Side-chain changes in a minibinder against an FMN reductase-like protein

The target was an NADPH-dependent FMN reductase-like domain-containing protein from Bacillota, possibly just one domain of it. The site combined a methionine-rich helical surface with neighbouring loops whose backbones offered hydrogen-bond partners.

Target sequence: MKVTVINGSPRGSNGNTNVIIEKFLKGAVDAGAKTVNIQLSEKNINHCMGCHICWTKGPAQCVIKDDMLEIMMHMGDADIIVFASPVQFGNISGMLKVFMDRMTMIGGPGEQQKPAVPADNSSQVKIPKLMMISSCGLDDAKEFDVTSLWINRVAEKVHMELSGEIYFTKSRCLNENSDLFKDEKQEYFKLLEKTGYEMAAHMKLSTEVKNLLERRGF

The starting binder, with 68 residues and two helices: GREMRDRQIVMAIFQNTIAILESQKEISELEAKPPSEAREARIGELRARIAALREANRNLVQELARLQ

Folding the sequences together gives this model.
């Protein structure tokens, strides 16, 4: 069982979103999962050029040489793929969006002159489930509306199950060394670890965990 | 069901894309080496593999799209 996180936070491992990721992954590790936390801020991912070669000349064709292959390999052998991003200007981060735009290389059919001869093992492939993690500094859960719409549309487009969404307002409190919300923070960290554990052990979240995650904060 | 087949198709396309990119990376690495018959033969094999994987992806994308 493998869990791969793609973190689009510009602050990488120093950001508030990464606190949520690390607690979720701790729960997954406790269930026996292997985990990879990819910090896009540490990778060289170039913008899609919009050339449409992958649509007109043939599928899966991209001329850009960068870190996309490394990341795609970690996604390809994962049982759970987690996209993560802070809210930035009302949306996912530009860094995560740049990565996702590169998935255009999966592409359209291209020009076809003859019936194609199938040569695939599609019935033997691993089918991952998706999750979303996001945080925002504001005390307003509406900050996640666009992010939630986006990930649901992505899941539909790629025909994958979105198993859960983890959203947290007032995210600065996750990194603060303050006693003000100590008990609430510890309860939230236990919830995140339980969420990661259930996903890694069962590939499904319980109704209890789903309901608690809807609080989106303390 | 149909939803499971669609998921299988998407993942097959994704895995074939990885294999295409891996083959392209190997070609680039070989092209950085001095020319030889073995190098050109391997590049030829990798290009044939890329072409076959692209054709498989064309079929899979068409099945996923279903025009009917």
């Amino acid at each position: 069982m493998k869990v791969t996180v793609i973190n689009g936070s510009p602050r990488g491992s120093n950001g508030n979103t990464n606190v949520i990721i690390e607690k979720f992954l701790k729960g997954a590790v406790d269930a026996g999962a292997k985990t990879v936390n990819i910090q896009l801020s540490e990778k060289n991912i170039n913008h899609c050029m919009g050339c449409h070669i992958c649509w007109t000349k043939g599928p899966a064709q991209c001329v850009i040489k960068d870190d996309m292959l490394e990341i795609m390999m970690h996604m390809g052998d994962a049982d759970i793929i987690v996209f993560a991003s802070p809210v930035q200007f009302g949306n996912i981060s530009g860094m995560l969006k740049v990565f996702m735009d590169r998935m255009t290389m999966i592409g359209g059919p291209g020009e076809q002159q003859k019936p194609a001869v199938p040569a695939d093992n599609s019935s033997q492939v691993k089918i991952p489930k998706l999750m979303m993690i996001s945080s925002c500094g504001l005390d307003d859960a509406k900050e996640f509306d666009v992010t939630s719409l986006w990930i649901n549309r992505v899941a539909e487009k790629v025909h994958m199950e979105l198993s859960g969404e983890i959203y947290f307002t007032k995210s600065r409190c996750l990194n603060e060394n303050s006693d003000l919300f100590k008990d609430e923070k510890q309860e939230y960290f236990k919830l995140l670890e339980k969420t990661g554990y259930e996903m890694a052990a069962h590939m499904k979240l319980s109704t209890e965990v789903k309901n608690l995650l809807e609080r989106r904060g303390f | 069901g149909r939803e499971m087949r669609d998921r299988q198709i998407v993942m097959a396309i994704f895995q074939n894309t990885i294999a295409i990119l891996e083959s392209q990376k190997e070609i680039s690495e070989l092209e950085a080496k001095p020319p030889s018959e073995a190098r050109e033969a391997r590049i030829g094999e990798l290009r044939a593999r890329i072409a076959a994987l692209r054709e498989a992806n064309r079929n899979l994308v068409q099945e996923l799209a279903r025009l009917q």

All structures and binding outcomes here were estimated by computation, and none was measured. Each step was built on the current lead, meaning the best design up to that point, and every change was in the binder.

Step 1. Against the starting design, the variant with methionine 11 to tryptophan and isoleucine 13 to tryptophan lost on predicted affinity. On the first helix, Met11 had nestled among target Val125, Ile127, Pro128 and Met160, while Ile13 met target Ile106. The variant could not be placed reliably. Two bulky rings may have crowded the interface, though neither was tested alone.

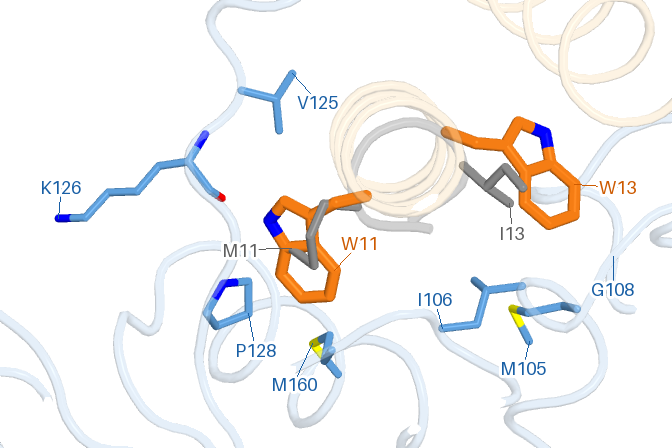
Methionine 11 to tryptophan and isoleucine 13 to tryptophan, with old side chains gray, new ones orange, and target residues including Ile106, Val125 and Met160 blue. The close-ups each come from a single predicted structure, whose polar contacts are dashed; a bond that most other predictions lack is treated as absent in the text.

Step 2. With glutamine 8 to tyrosine and threonine 17 to aspartate, predicted binding seemed weaker than for the current lead. Gln8 had touched target Ile127, and Thr17 had sat against target Ala60, Met72 and Met105. No dependable complex emerged. Burying a carboxylate among nonpolar groups is costly, but the tyrosine could also have contributed.

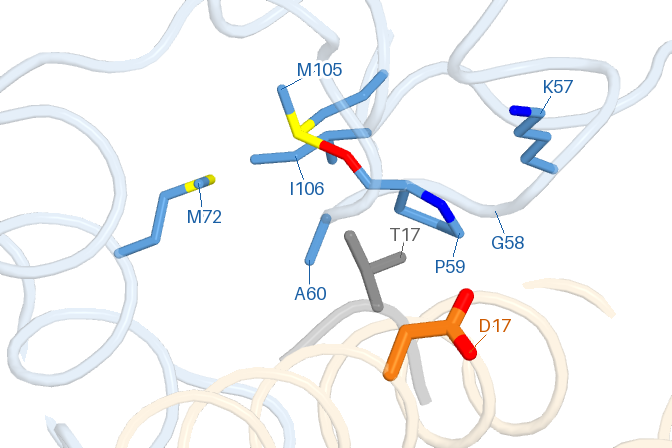
Threonine 17 to aspartate, near target Ala60, Met72 and Met105.

Step 3. Honestly, the arginine 5 to alanine mutant looked like a setback in the predictions. Arg5, early in the first helix, had hydrogen-bonded to target Ser122. Alanine's side chain cannot do that, which may be why the binder's placement became uncertain.

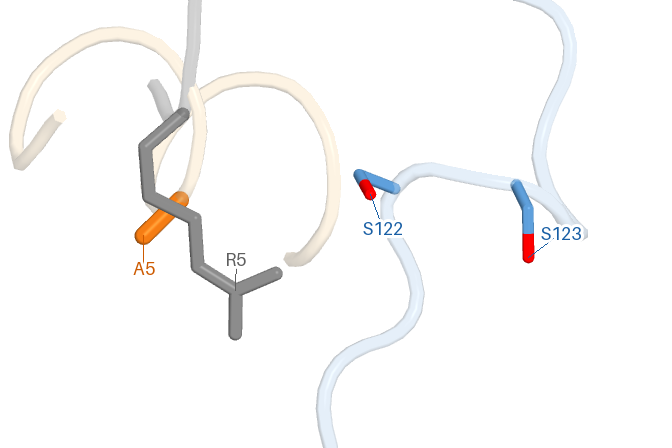
Arginine 5 to alanine, near target Ser122 and Ser123.

Step 4. Against the current lead, the isoleucine 18 to valine variant tied on predicted affinity. Ile18 had reached target Met72 and Met73, whereas the shorter valine reached only Met72. Binder Glu22 picked up Met73, perhaps compensating. The starting design remained the lead.

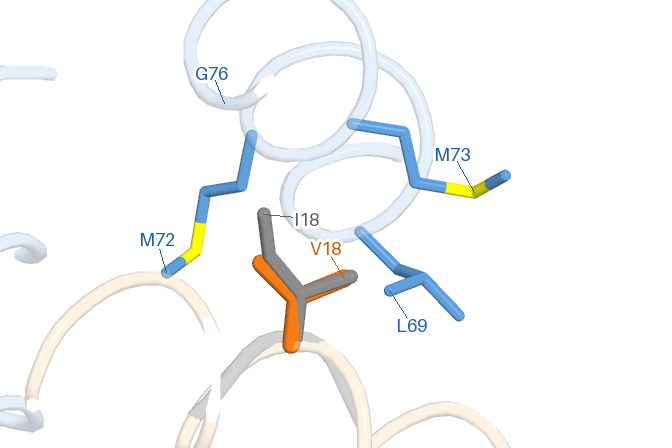
Isoleucine 18 to valine, near target Met72 and Met73.

Step 5. Computed binding strength for leucine 60 to alanine seemed lower than for the current lead. Leu60, on the second helix, had only grazed target Ser122, yet the variant had no convincing bound arrangement. That faint contact did not explain the result.

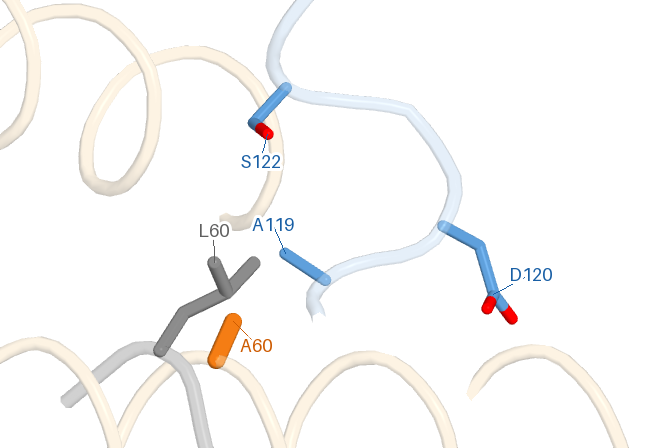
Leucine 60 to alanine, near target Ala119, Asp120 and Ser122.

Step 6. The glutamate 55 to glycine mutant looked like an improvement in predicted binding and became the current lead. Both residues merely brushed target Ala116 from the second helix. Elsewhere, binder Gln15 and Arg58 gained packing on target Gly76 and Gln112 respectively, while binder Arg7 left target Met160. The benefit was probably indirect, with no clear cause.

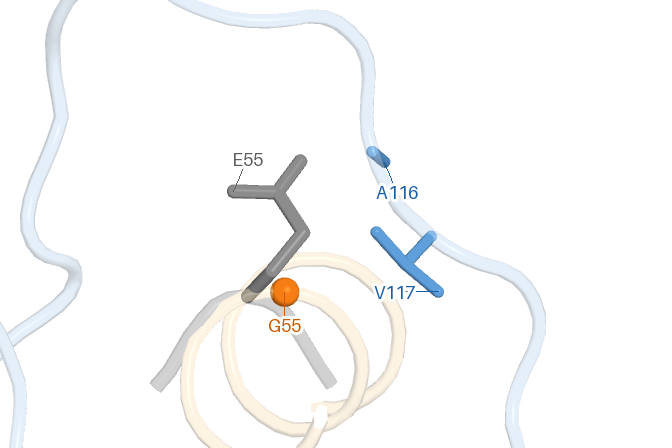
Glutamate 55 to glycine, near target Ala116 and Val117.

Step 7. Combining isoleucine 18 to valine with arginine 58 to methionine tied with the current lead on modelled affinity. Valine again gave up target Met73. Arg58 had hydrogen-bonded to the backbone of target Glu111 and leaned on Gln112, while methionine only skimmed that loop. Those contacts appeared dispensable at this stage, but neither change was kept.

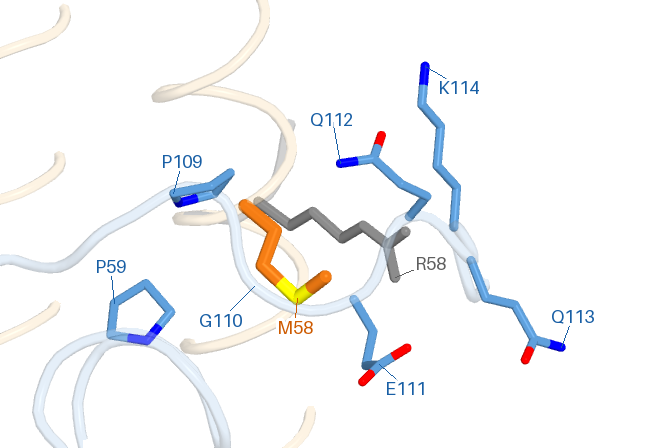
Arginine 58 to methionine, near target Pro109, Glu111 and Gln112.

Step 8. Predicted binding strength for asparagine 57 to tyrosine seemed level with the current lead. Like Asn57, the tyrosine rested on target Pro59, and it added packing on Gly107 and a hydrogen bond to the Gly108 backbone. These extra target contacts brought no evident benefit, so Asn57 stayed.

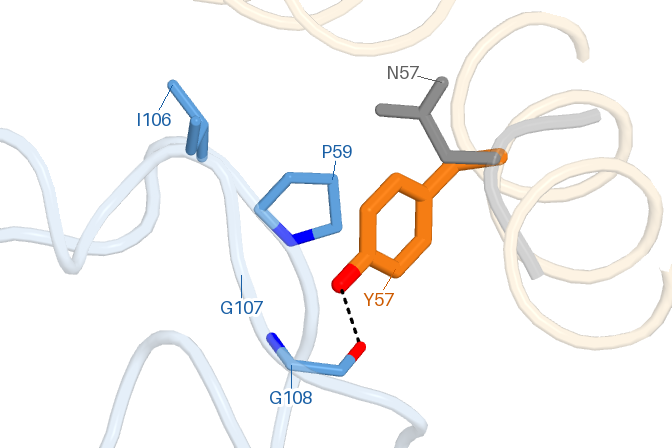
Asparagine 57 to tyrosine, near target Pro59, Gly107 and Gly108.

Step 9. The mutant with aspartate 6 to leucine and valine 61 to arginine looked like a gain in predicted affinity, and both changes were carried forward. Leu6 kept the contact with target His159 while removing a charge. Val61 had touched target Pro109, whereas Arg61 lay against target Gly108 and hydrogen-bonded to the backbones of Met105, Ile106 and Gly108. Arginine's reach and multiple donors suit exposed carbonyls, although either change could have supplied the gain.

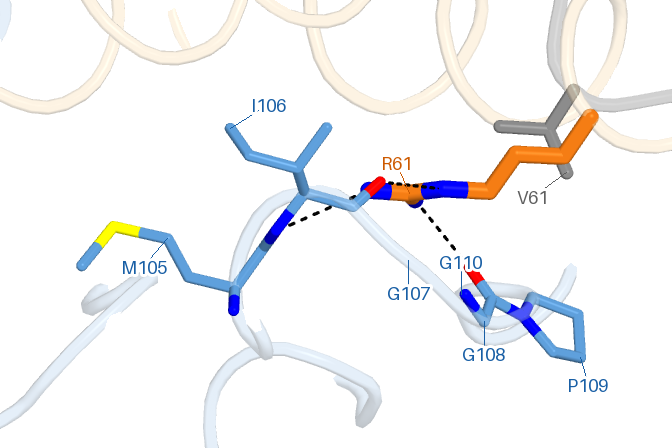
Valine 61 to arginine, near target Met105, Ile106, Gly108 and Pro109.

Step 10. Against the current lead, arginine 7 to histidine with leucine 60 to phenylalanine lost heavily on predicted affinity. Arg7 had contacted target Ile127 and His159, hydrogen-bonding to the latter's backbone. His7 kept Ile127, met Met160 and bonded to the Pro128 backbone instead. Phe60, like the leucine, hardly reached the target. The binder also shifted, suggesting that one or both rings disturbed its seating.

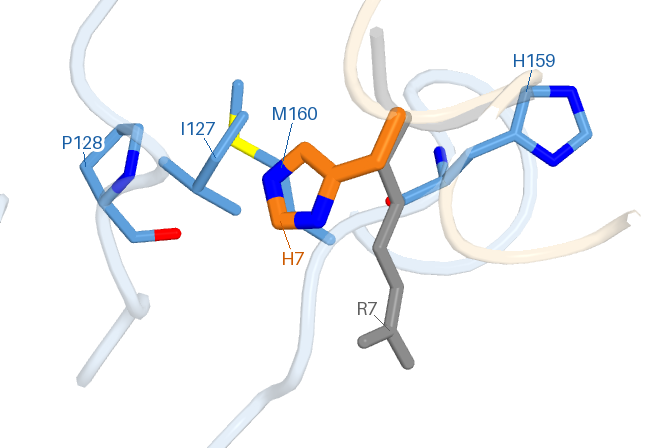
Arginine 7 to histidine, near target Ile127, Pro128, His159 and Met160.

Step 11. With phenylalanine 14 to glutamine and leucine 21 to methionine, expected binding seemed far weaker than for the current lead. Phe14 had sat among target Met72, Met75, Gly76 and Ile106, with Leu21 against target Leu69 and Met72. The variant had no trustworthy placement. A polar amide would plausibly suit that greasy patch poorly, but its effect was not separated from the methionine's.

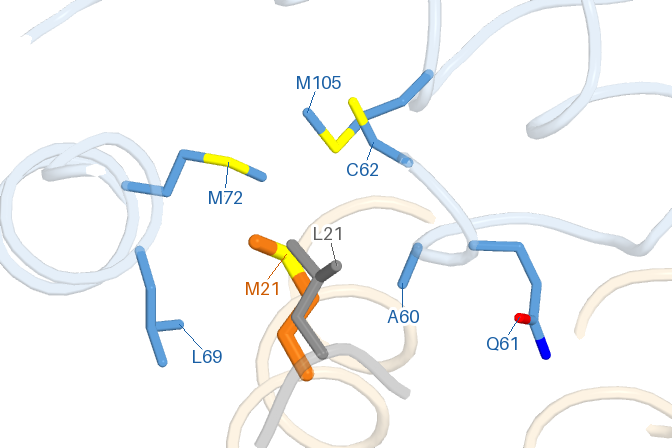
Leucine 21 to methionine, near target Leu69, Met72 and Met105.

Step 12. Frankly, leucine 6 to isoleucine with phenylalanine 14 to tryptophan looked like a large setback in the predictions. Leu6 had rested on target His159 and Phe14 in the patch around target Met72, but no reliable complex showed what replaced those contacts. Tryptophan may have been too large, and beta-branched isoleucine favors helices less than leucine does. Either could have mattered.

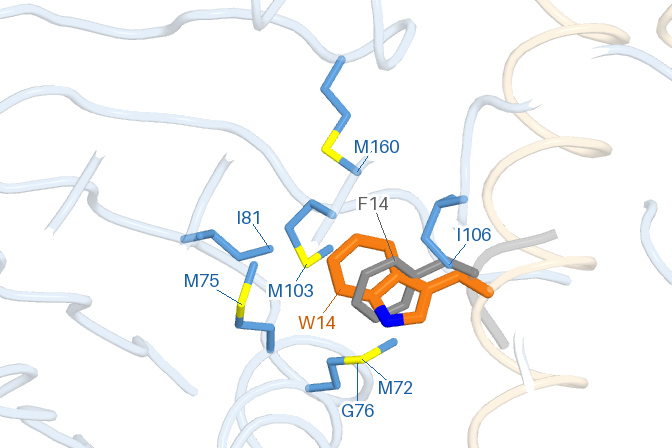
Phenylalanine 14 to tryptophan, near target Met72, Met75, Gly76 and Ile106.

Step 13. Against the current lead, glutamine 8 to tryptophan with glutamate 22 to alanine won by a wide margin on predicted affinity, and both were kept. Gln8 had by now been touching target Ser123, whereas Trp8 lay on Val125, a natural partner for a broad hydrophobic ring. Ala22 largely withdrew from target Leu69, removing a charge beside a nonpolar residue. Binder Gln24 gained a hydrogen bond to the backbone of target Cys62, while binder Arg5 lost its bond to target Ser122, so that bond was evidently not always needed. The credit belonged to the pair of changes.

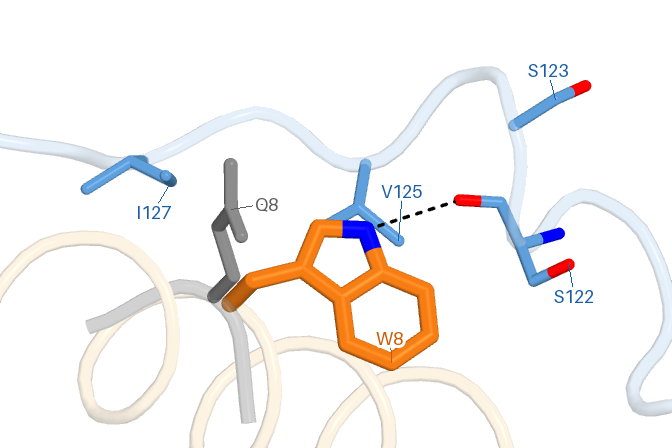
Glutamine 8 to tryptophan, near target Ser123, Val125 and Ile127.

Step 14. Modelled binding strength for arginine 58 to leucine seemed lower than for the current lead. Arg58 had packed against target Lys57 and Gln113, with a backbone-to-backbone hydrogen bond to Glu111. Leucine only grazed target Pro109, and binder Gln62 lost its hold on target Gly110 and Glu111. Since methionine was tolerated in step 7, this position may prefer a long, unbranched side chain, or it may have mattered more in the newer lead.

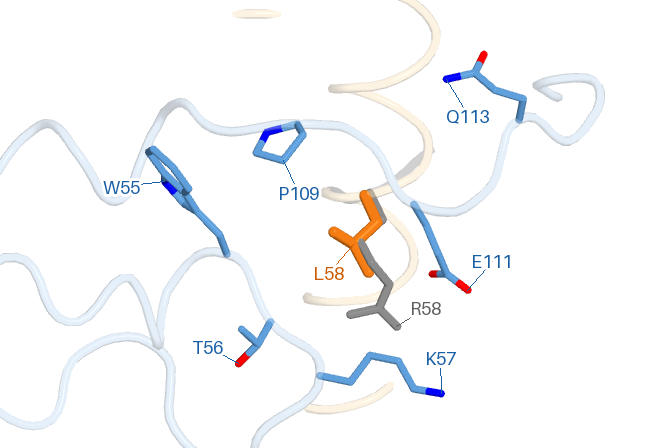
Arginine 58 to leucine, near target Lys57, Pro109, Glu111 and Gln113.

Step 15. The tryptophan 8 to tyrosine mutant looked like a big move backward in predicted binding. Both rings touched target Val125, but farther along the helix, binder Thr17, Ile20 and Gln24 lost contacts with target Gln61. This single change showed that tryptophan itself mattered, perhaps because its larger ring seated the whole helix differently.

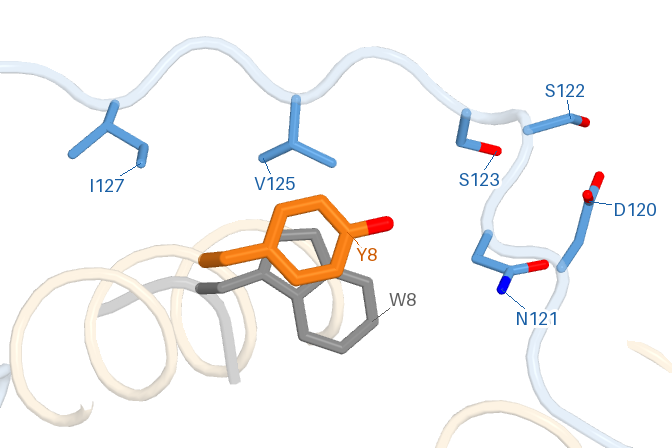
Tryptophan 8 to tyrosine, near target Ser123, Val125 and Ile127.

Step 16. Against the current lead, the leucine 21 to phenylalanine variant lost badly on computed affinity. Leu21 had fitted against target Gln61 and Met72. Phenylalanine kept Met72 and reached Cys62, Leu69 and Met105, but left Gln61, while binder Thr17 came off target Gln61 and Ile106. The ring may have made its new contacts at the expense of the neighbouring fit.

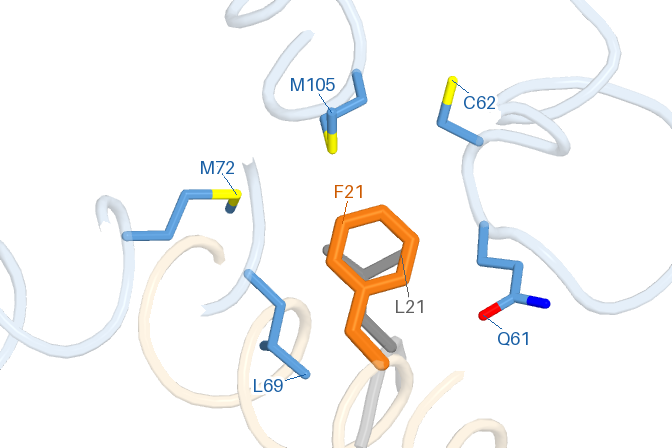
Leucine 21 to phenylalanine, near target Gln61, Cys62, Leu69 and Met72.

Step 17. With glutamine 24 to alanine and arginine 54 to glutamate, predicted binding seemed level with the current lead. Gln24 had hydrogen-bonded to the backbones of target Gln61 and Cys62. Arg54 had bonded to target Gln61 and the backbones of Thr56, Gly58 and Ala60. Afterwards, Ala24 simply touched target Ala60 and Glu54 scarcely met the loop. The contacts did not explain why these losses cost so little, and neither change was kept.

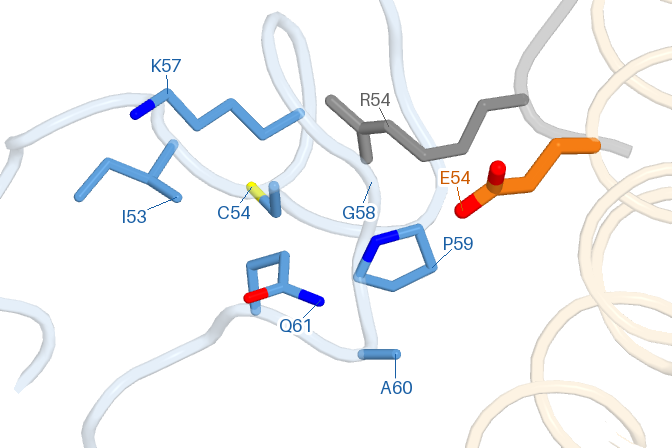
Arginine 54 to glutamate, near target Lys57, Gly58, Ala60 and Gln61.

Step 18. Honestly, arginine 61 to serine with glutamine 62 to tyrosine looked like a decline in predicted binding. Arg61 had hydrogen-bonded to the backbones of target Met105, Ile106 and Gly107, whereas serine made no lasting contact. Gln62 had held target Gly110 and Glu111, but tyrosine moved on to Gln113, Lys114 and Pro115, and the binder shifted. Losing the arginine's bonds was a plausible cause, though it was not isolated.

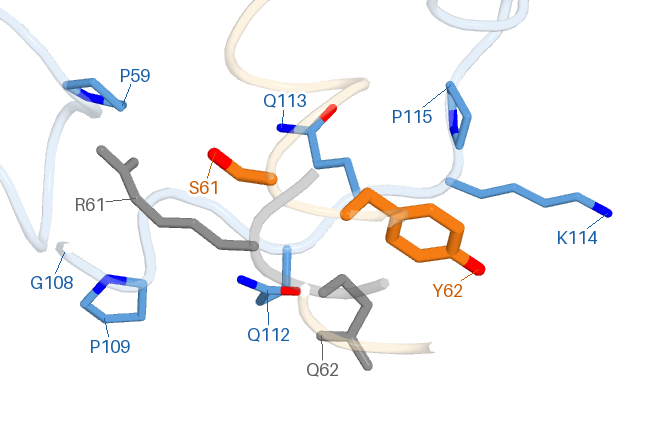
Arginine 61 to serine and glutamine 62 to tyrosine, near target Gly108, Pro109, Gln113 and Pro115.

The best design overall came from step 13. It carried aspartate 6 to leucine, glutamine 8 to tryptophan, glutamate 22 to alanine, glutamate 55 to glycine and valine 61 to arginine. Its interface was confidently modelled, and its predicted binding was far better than the starting design's.

Final sequence: GREMRLRWIVMAIFQNTIAILASQKEISELEAKPPSEAREARIGELRARIAALRGANRNLRQELARLQ

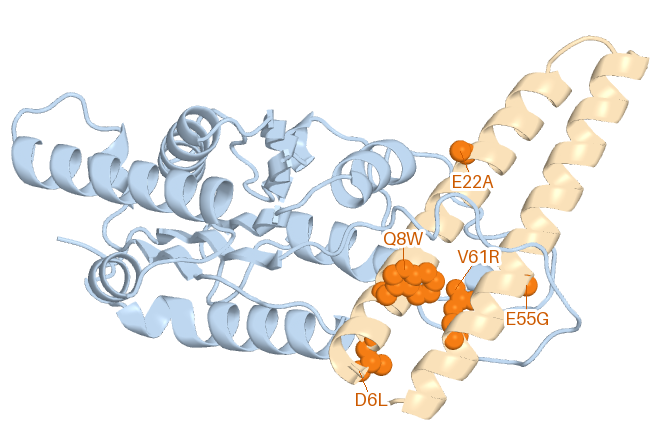
The whole final complex, with the target pale blue, the binder pale orange and side chains that differ from the start as orange spheres.

For this target, the predictions favored a closely fitted hydrophobic face on the binder's first helix: Phe14, Ile18 and Leu21 around target Met72, Val10 and Met11 against target Met160, and Trp8 on target Val125. Size preferences were specific, with tryptophan well ahead of tyrosine at 8 and leucine well ahead of phenylalanine at 21, although valine served at 18. Around that face, they favored long polar side chains, with binder Arg7, Arg61 and Gln62 bonding to target backbone and Arg58 lying against the loops. Leu6 and Ala22, both replacing acids, were favored only as members of pairs.

The predictions argued against alanine at binder positions 5 or 60 and leucine at 58. Less certainly, because those changes came in pairs, they disfavored tryptophan at 11, 13 or 14, glutamine at 14, aspartate at 17, and shorter replacements for Arg7 or Arg61. Additional contacts alone were a poor guide to predicted affinity.